# Redesigning a minibinder against a gammaproteobacterial oxidoreductase

The target is an oxidoreductase from Gammaproteobacteria, or possibly one domain of it.

Target sequence: MTENDLASLFNNSALFKALGFNIIEINDDAIVMEINDDNPCHQGGFGVLTSLGINGAVISAALESAIGLCGFNALGREPAGVVELSVKILRVIRKKPCRVEARVDNKNNNVAFISATLISARGGICATGTGIVLKSKTTEATQ

Starting binder: SEVENVLSFIGDGSSMKALLEIAKENGDKKLGREVLRYIKKHHPEEYDDFINSFPEDLRDWAKSL

A model of the two together, with the target as the first chain:
Amino acid sequence: MTENDLASLFNNSALFKALGFNIIEINDDAIVMEINDDNPCHQGGFGVLTSLGINGAVISAALESAIGLCGFNALGREPAGVVELSVKILRVIRKKPCRVEARVDNKNNNVAFISATLISARGGICATGTGIVLKSKTTEATQ
Amino acid sequence: SEVENVLSFIGDGSSMKALLEIAKENGDKKLGREVLRYIKKHHPEEYDDFINSFPEDLRDWAKSL
């Protein structure tokens, strides 16, 4: 499966369509995801105002998605999942497009440590995330 | 297989259909068969209805595999 096939699979998933996430680059140790749609799911920080940029739940989902894909790909596309996620929301995102850049900080055969940044249209860092992607138990060939 | 792992990680109805359309456009029958095998293995009772819901060109191509 090529990197373009993988990106297309994610970009056509129900989650990515619903939240407006679009993978634009996949490398062995990094991914880039863009958010550029006028999406009602982004609205309503603290449930009140349409003008407050992208809400924290969507920001957290964007960071987790980018971190998870980055680690999954870096670990050889074997069964894996995000087992730890930390998110810091630093500034309001008022304008799109914005992007998430995720990269491998370190890995071994079983675990990847991933960091990600959410970057505004103006180039400012608006959120950061870290995560741990862990292969599912590699000796369990049970299915 | 890599296809099974990727589909288990993120696959759903819309993404699996999109991958089949890419496989068809590229003439990648191996990828097409692997995707269909995955759907039949994990969704056996829904398989026929899912395939029959496809646009005619994609449906006919999928059935030819």

All structures and changes in binding described here are computed predictions, not measurements.

## M16F

The predicted effect of M16F on binding is negative. The binder's M16, on helix 2, only grazes the target's L9, and with phenylalanine there the complex cannot be modelled reliably. A rigid ring may fit less easily than flexible methionine, though so light a contact explains little. The starting sequence remains the working design.

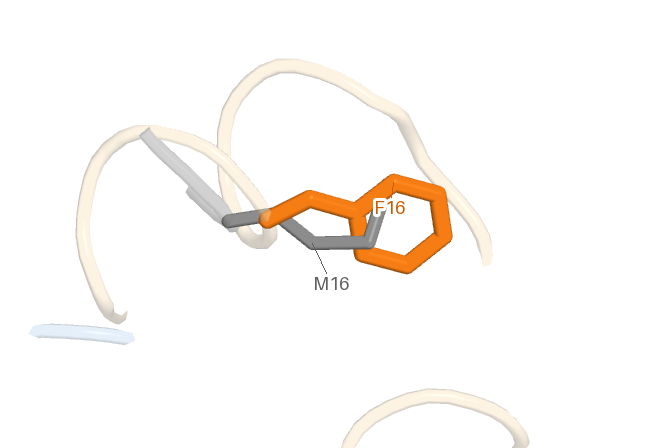
M16F, with the old side chain gray and the new one orange; target residues, otherwise blue, are too distant to appear. In every panel, a dashed line is a polar contact in that particular model; the text goes by what most predictions agree on, which may be fewer bonds.

## N26R

The N26R variant is a keeper, predicted to bind better. N26, on helix 2, makes no lasting contact with the target, whereas the longer, positively charged arginine forms a salt bridge with the target's D5. That pairing apparently outweighs some lost packing: the binder's V6 and L7 leave the target's L9, and its I10 leaves the target's S13. This becomes the working design.

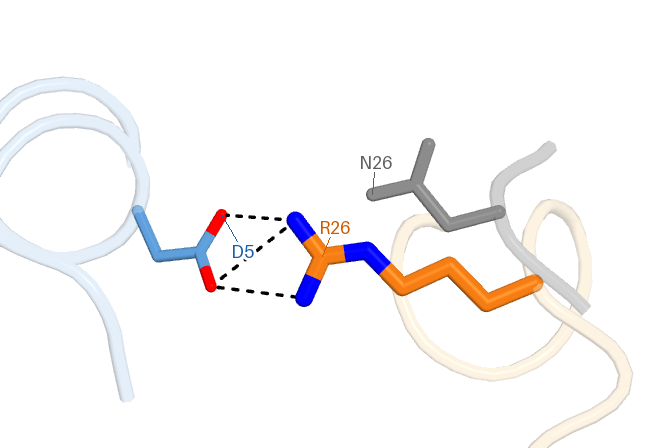
N26R beside the target's D5.

## E2D

Next comes E2D, on helix 1, and predicted binding declines. Aspartate keeps the hydrogen bond to the target's M1 backbone and the salt bridge with its R77 but, being a methylene shorter, no longer lies against that arginine. Elsewhere, the binder's V3, V6 and L7 gain packing while its L19 loses the target's M1. Reach seems to matter as well as charge, and E2 stays.

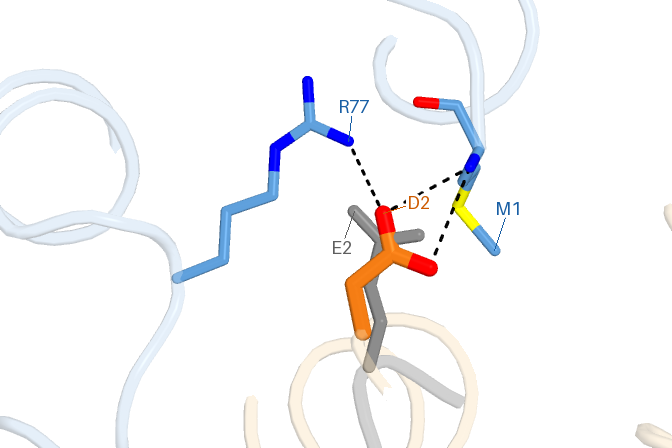
E2D with the target's M1 and R77.

## D12N

D12N produces much weaker predicted binding. The binder's D12, in the loop after helix 1, rests against the target's S13 and hydrogen bonds to the backbone of its A14. Asparagine is almost the same shape, yet the design has no dependable binding mode. I suspect that the backbone interaction needs the charged carboxylate, a stronger acceptor than an amide. D12 is retained.

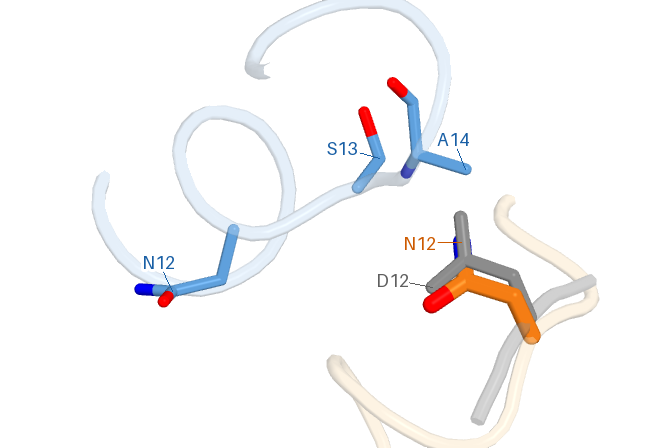
The binder's D12N with the target's N12, S13 and A14.

## F9Q

The computed effect of F9Q is strongly negative. The binder's F9 extends from helix 1 into a nonpolar patch formed by the target's F10, G68, F72 and A80. With glutamine, no convincing complex emerges, probably because a polar amide is costly to bury and cannot replace the ring's broad packing surface. The working design keeps F9.

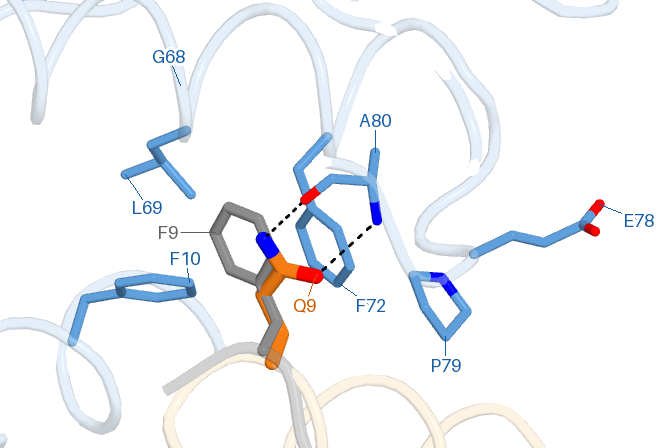
F9Q among target residues including F10, G68, F72 and A80.

## I10L and R26K

The design with I10L and R26K is one to drop, as it is predicted to bind worse. Leucine sits against the target's L9 and F10 just as isoleucine does, lysine preserves the salt bridge to the target's D5, and the binder's F9 even picks up the target's L69. These contacts do not explain the decline, and neither substitution can be singled out.

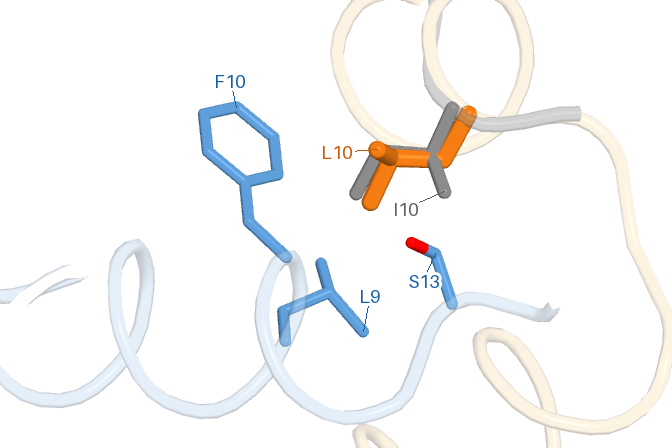
I10L with the target's L9, F10 and S13.

## I10L and S14G

I10L is now paired with S14G, and predicted binding is essentially unchanged. Leucine holds on to the target's F10 but trades its L9 for its F16. Serine at binder position 14 brushes the target's N12 and K17, and glycine brushes only N12. The binder's F9 again reaches the target's L69, and its S15 gains a hydrogen bond to the target's L9 backbone. The rearrangement brings no net benefit, and the pair is not adopted.

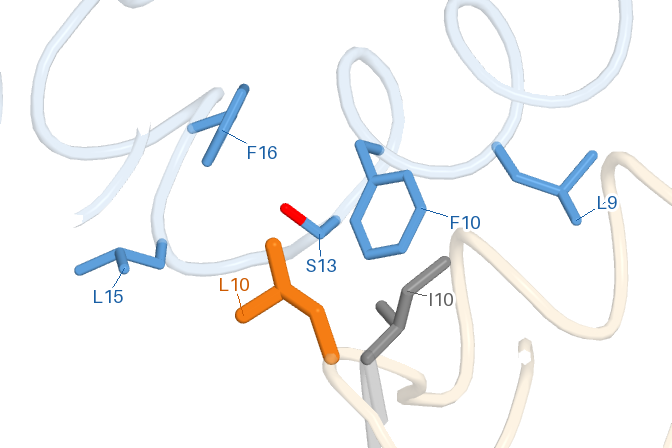
I10L among the target's L9, F10, S13, L15 and F16.

## N5D

What N5D produces is far weaker modelled binding. The binder's N5 hydrogen bonds to the backbone of the target's R77 and leans on its P79; the aspartate design cannot be placed with confidence. If asparagine is donating to a backbone carbonyl, aspartate could not do the same, and the target's nearby E78 might repel it too. N5 stays.

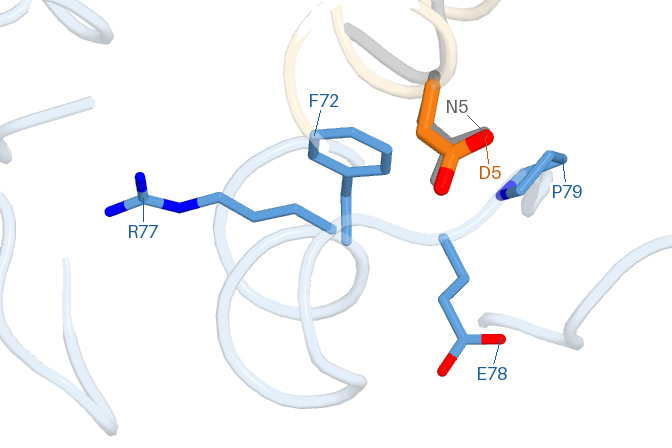
The binder's N5D with the target's F72, R77, E78 and P79.

## E2K

E2K has a negative effect on predicted binding. Reversing the charge removes this position's contacts with the target's M1 and R77. Lysine instead pairs with the target's E78 and hydrogen bonds to its G76 backbone, while the binder's V3, L7 and S15 gain contacts. The new arrangement seems a poor exchange for glutamate's combined packing and charge pairing, and it is set aside.

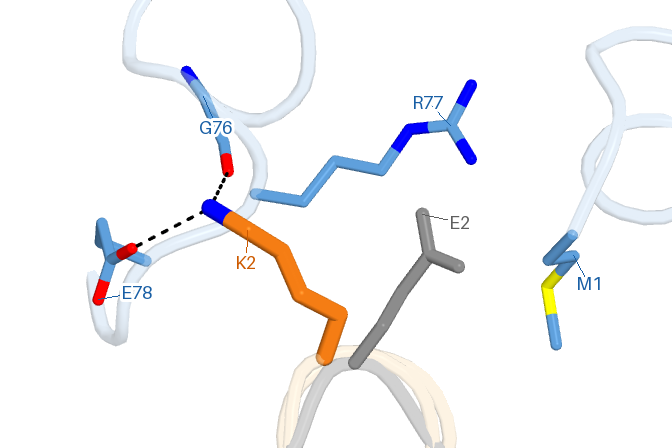
E2K with the target's M1, G76, R77 and E78.

## F9Y and S14P

The variant with F9Y and S14P shows no real gain or loss in predicted binding. Tyrosine stays against the target's F10 and F72, and exchanges packing with its G68 and A80 for a hydrogen bond to the G68 backbone. Proline, like serine, only skims the target's N12 and K17, and the binder's I10 regains the target's S13. Set beside F9Q, this suggests that the aromatic ring is what position 9 needs. The working design is unchanged.

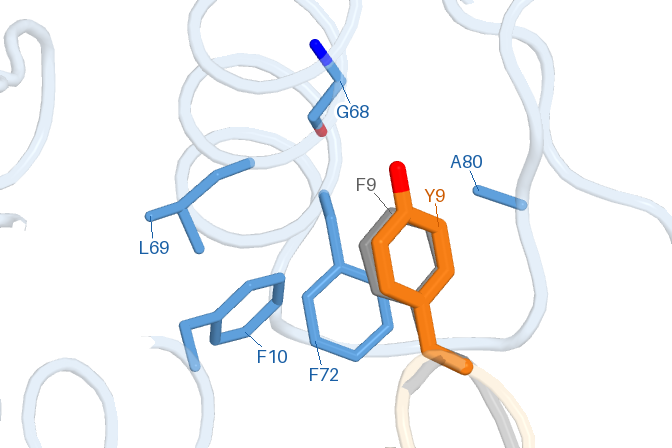
F9Y with the target's F10, G68, L69, F72 and A80.

## S14G and H42Y

The binder receives S14G and H42Y, and predicted binding improves. Glycine gives up a glancing contact with the target's K17 and still grazes its N12, while position 42, on helix 3, has no persistent target contact before or after. The binder's S15 gains a hydrogen bond to the target's L9 backbone, but that also appears in the neutral design with I10L and S14G. The source of the gain is therefore unclear. Both substitutions enter the working design.

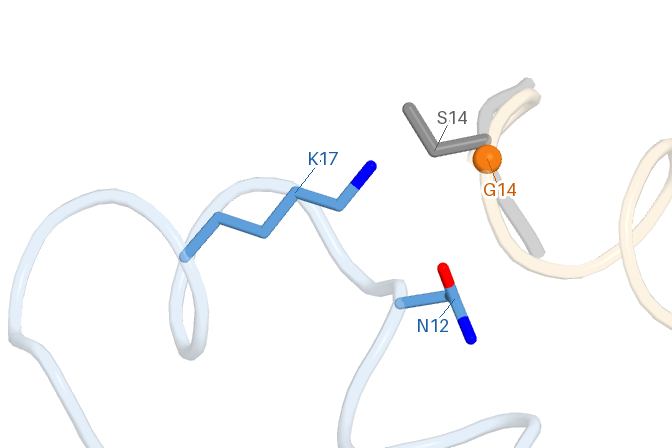
S14G with the target's N12 and K17.

## G14S and L19P

Together, G14S and L19P produce much weaker predicted binding, with no trustworthy model of the complex. The binder's L19 normally lies against the target's M1 and L9. Since earlier designs accommodate serine at position 14, proline is the likelier cause: within helix 2 it would remove a backbone hydrogen bond along with leucine's packing surface. Neither substitution is kept.

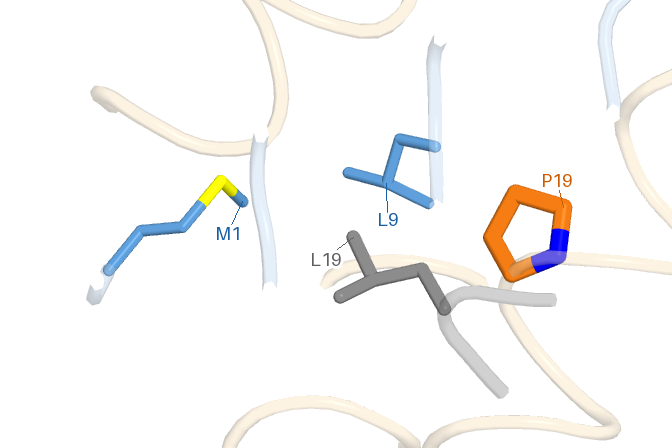
L19P with the target's M1 and L9.

## S15A

The effect of S15A on computed binding is positive. Alanine keeps serine's packing against the target's L9 and gives up the hydrogen bond to that residue's backbone. The bond may be worth less than it looks, since a partly buried hydroxyl must shed water, whereas alanine suits both a leucine neighbour and a helix. A15 is carried forward.

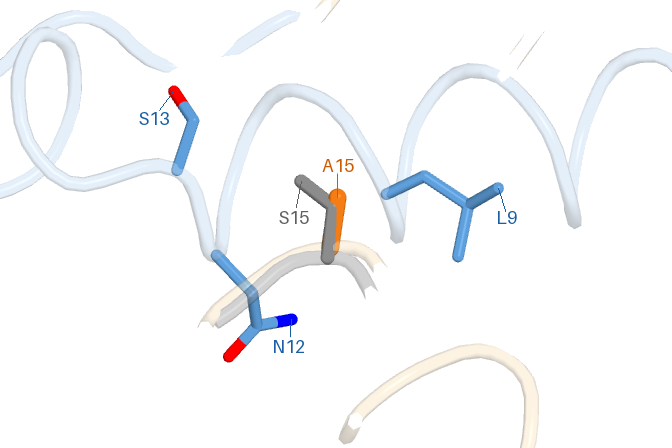
S15A with the target's L9, N12 and S13.

## V6I and L19A

The design with V6I and L19A is predicted to bind about as well as the working design. Isoleucine meets the target's M1, L6 and F72, as valine does. Alanine still touches the target's L9 but no longer reaches its M1, against which the binder's E2 also stops packing. These positions may tolerate some variation in size, or the effects may cancel. V6 and L19 remain.

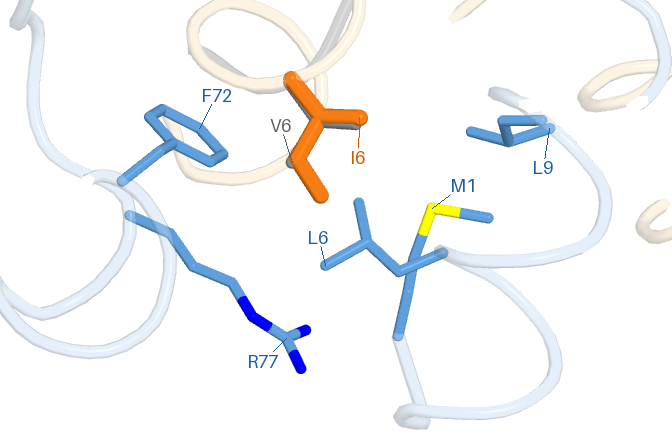
V6I with the target's M1, L6, L9, F72 and R77.

## A15F

With A15F, the predicted outcome is a steep decline in binding. The binder's A15 fits against the target's L9, and with phenylalanine the design finds no well-defined position on the target. Serine and alanine are both accommodated here, so the space is probably too tight for a ring. Alanine stays.

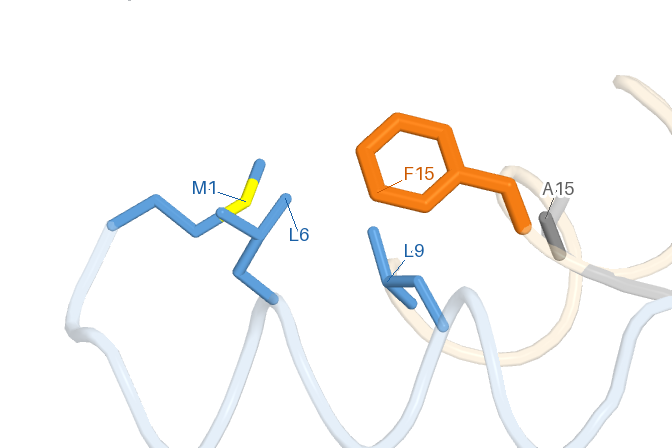
A15F laid onto the earlier design's pose, with the target's M1, L6 and L9.

## G11N and R37N

What G11N and R37N produce is tighter predicted binding. Neither binder position 11, in the loop, nor position 37, on helix 3, consistently touches the target before or after, so the contacts offer no explanation. An effect on loop shape or overall charge is conceivable, but the contributions cannot be separated. Both join the working design.

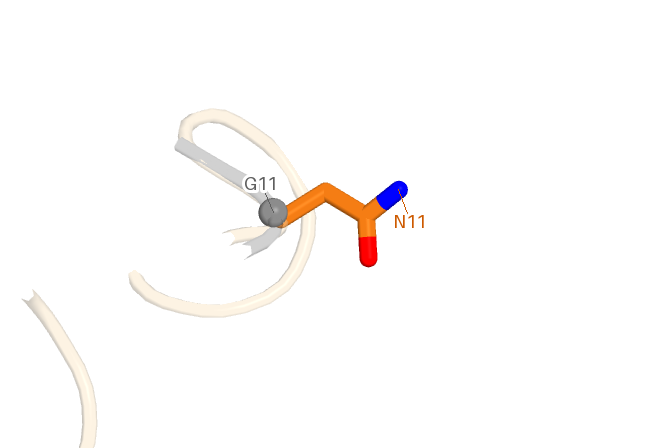
G11N, with no target residue near enough to be drawn.

## I10W

The modelled effect of I10W on binding is strongly negative. The binder's I10 nestles against the target's L9 and F10, and tryptophan leaves the complex without a reliable arrangement. Leucine can occupy this site, so the likely problem is the bulk and rigidity of the indole. I10 is retained.

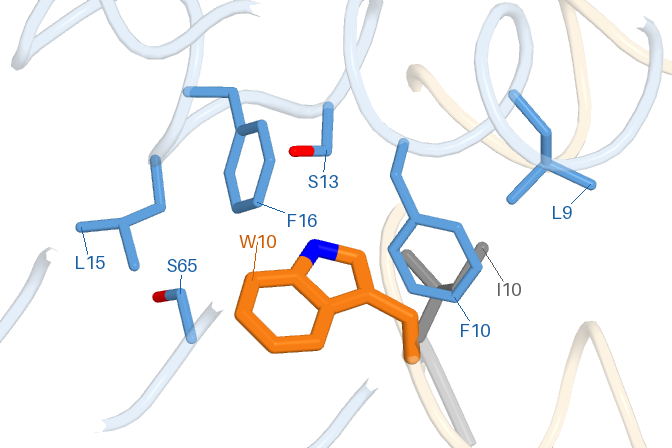
I10W among target residues including L9, F10, S13 and F16.

## E2F

The E2F variant is dropped, being predicted to bind far worse. Glutamate packs against the target's M1 and R77, hydrogen bonding to the former's backbone and forming a salt bridge with the latter. Phenylalanine yields no credible complex. Aspartate and lysine each find a charged partner and cost less, which suggests that this site is poorly suited to a large, uncharged ring.

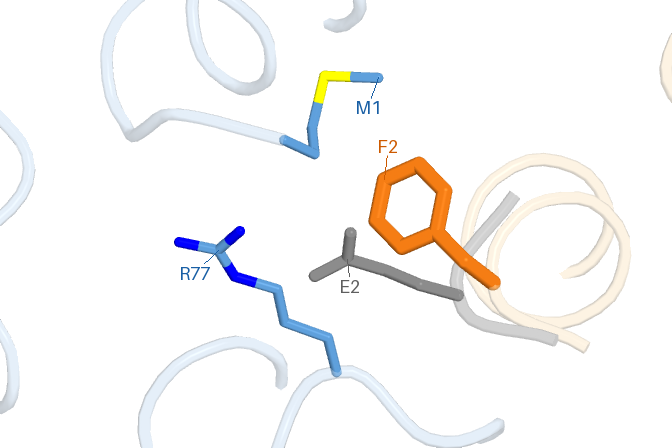
E2F with the target's M1 and R77.

## The final design

The best design carries G11N, S14G, S15A, N26R, R37N and H42Y. It is predicted to bind far better than the starting sequence, and its interface is modelled with confidence.

Final binder: SEVENVLSFINDGGAMKALLEIAKERGDKKLGREVLNYIKKYHPEEYDDFINSFPEDLRDWAKSL

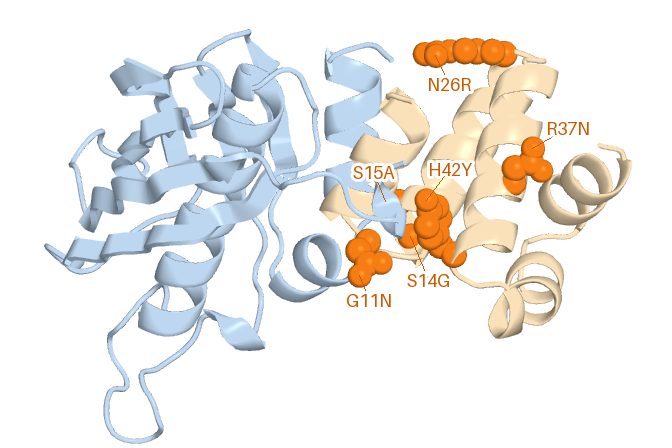
The whole final complex, with the target pale blue, the binder pale orange and the side chains that differ from the start as orange spheres.

## What this target wants from a binder

The predictions favor a nonpolar face on binder helix 1. It has an aromatic ring at position 9 against the target's F10 and F72, a branched aliphatic residue at position 6 against the target's M1, L6 and F72, and another at position 10 against the target's L9 and F10. On helix 2, they favor a small alanine at position 15 beside the target's L9. The binder's A18, L19 and I22 complete that surface, although positions 18 and 22 are untested.

Around this core, the preferred polar groups are quite specific: glutamate at binder position 2 for the target's M1 and R77, asparagine at 5 for the target's R77 backbone, aspartate at 12 for its A14 backbone, and arginine at 26 for its D5. The substitutions at binder positions 14 and 42, and at 11 and 37, are favored as pairs, for reasons the interface does not reveal.

The predictions argue against bulky rings at binder positions 2, 10, 15 and 16, a polar amide in place of the ring at 9, and probably proline in the middle of helix 2. They also warn against assuming that a similar residue is a safe one, since E2D, N5D and D12N all weaken predicted binding, the latter two severely.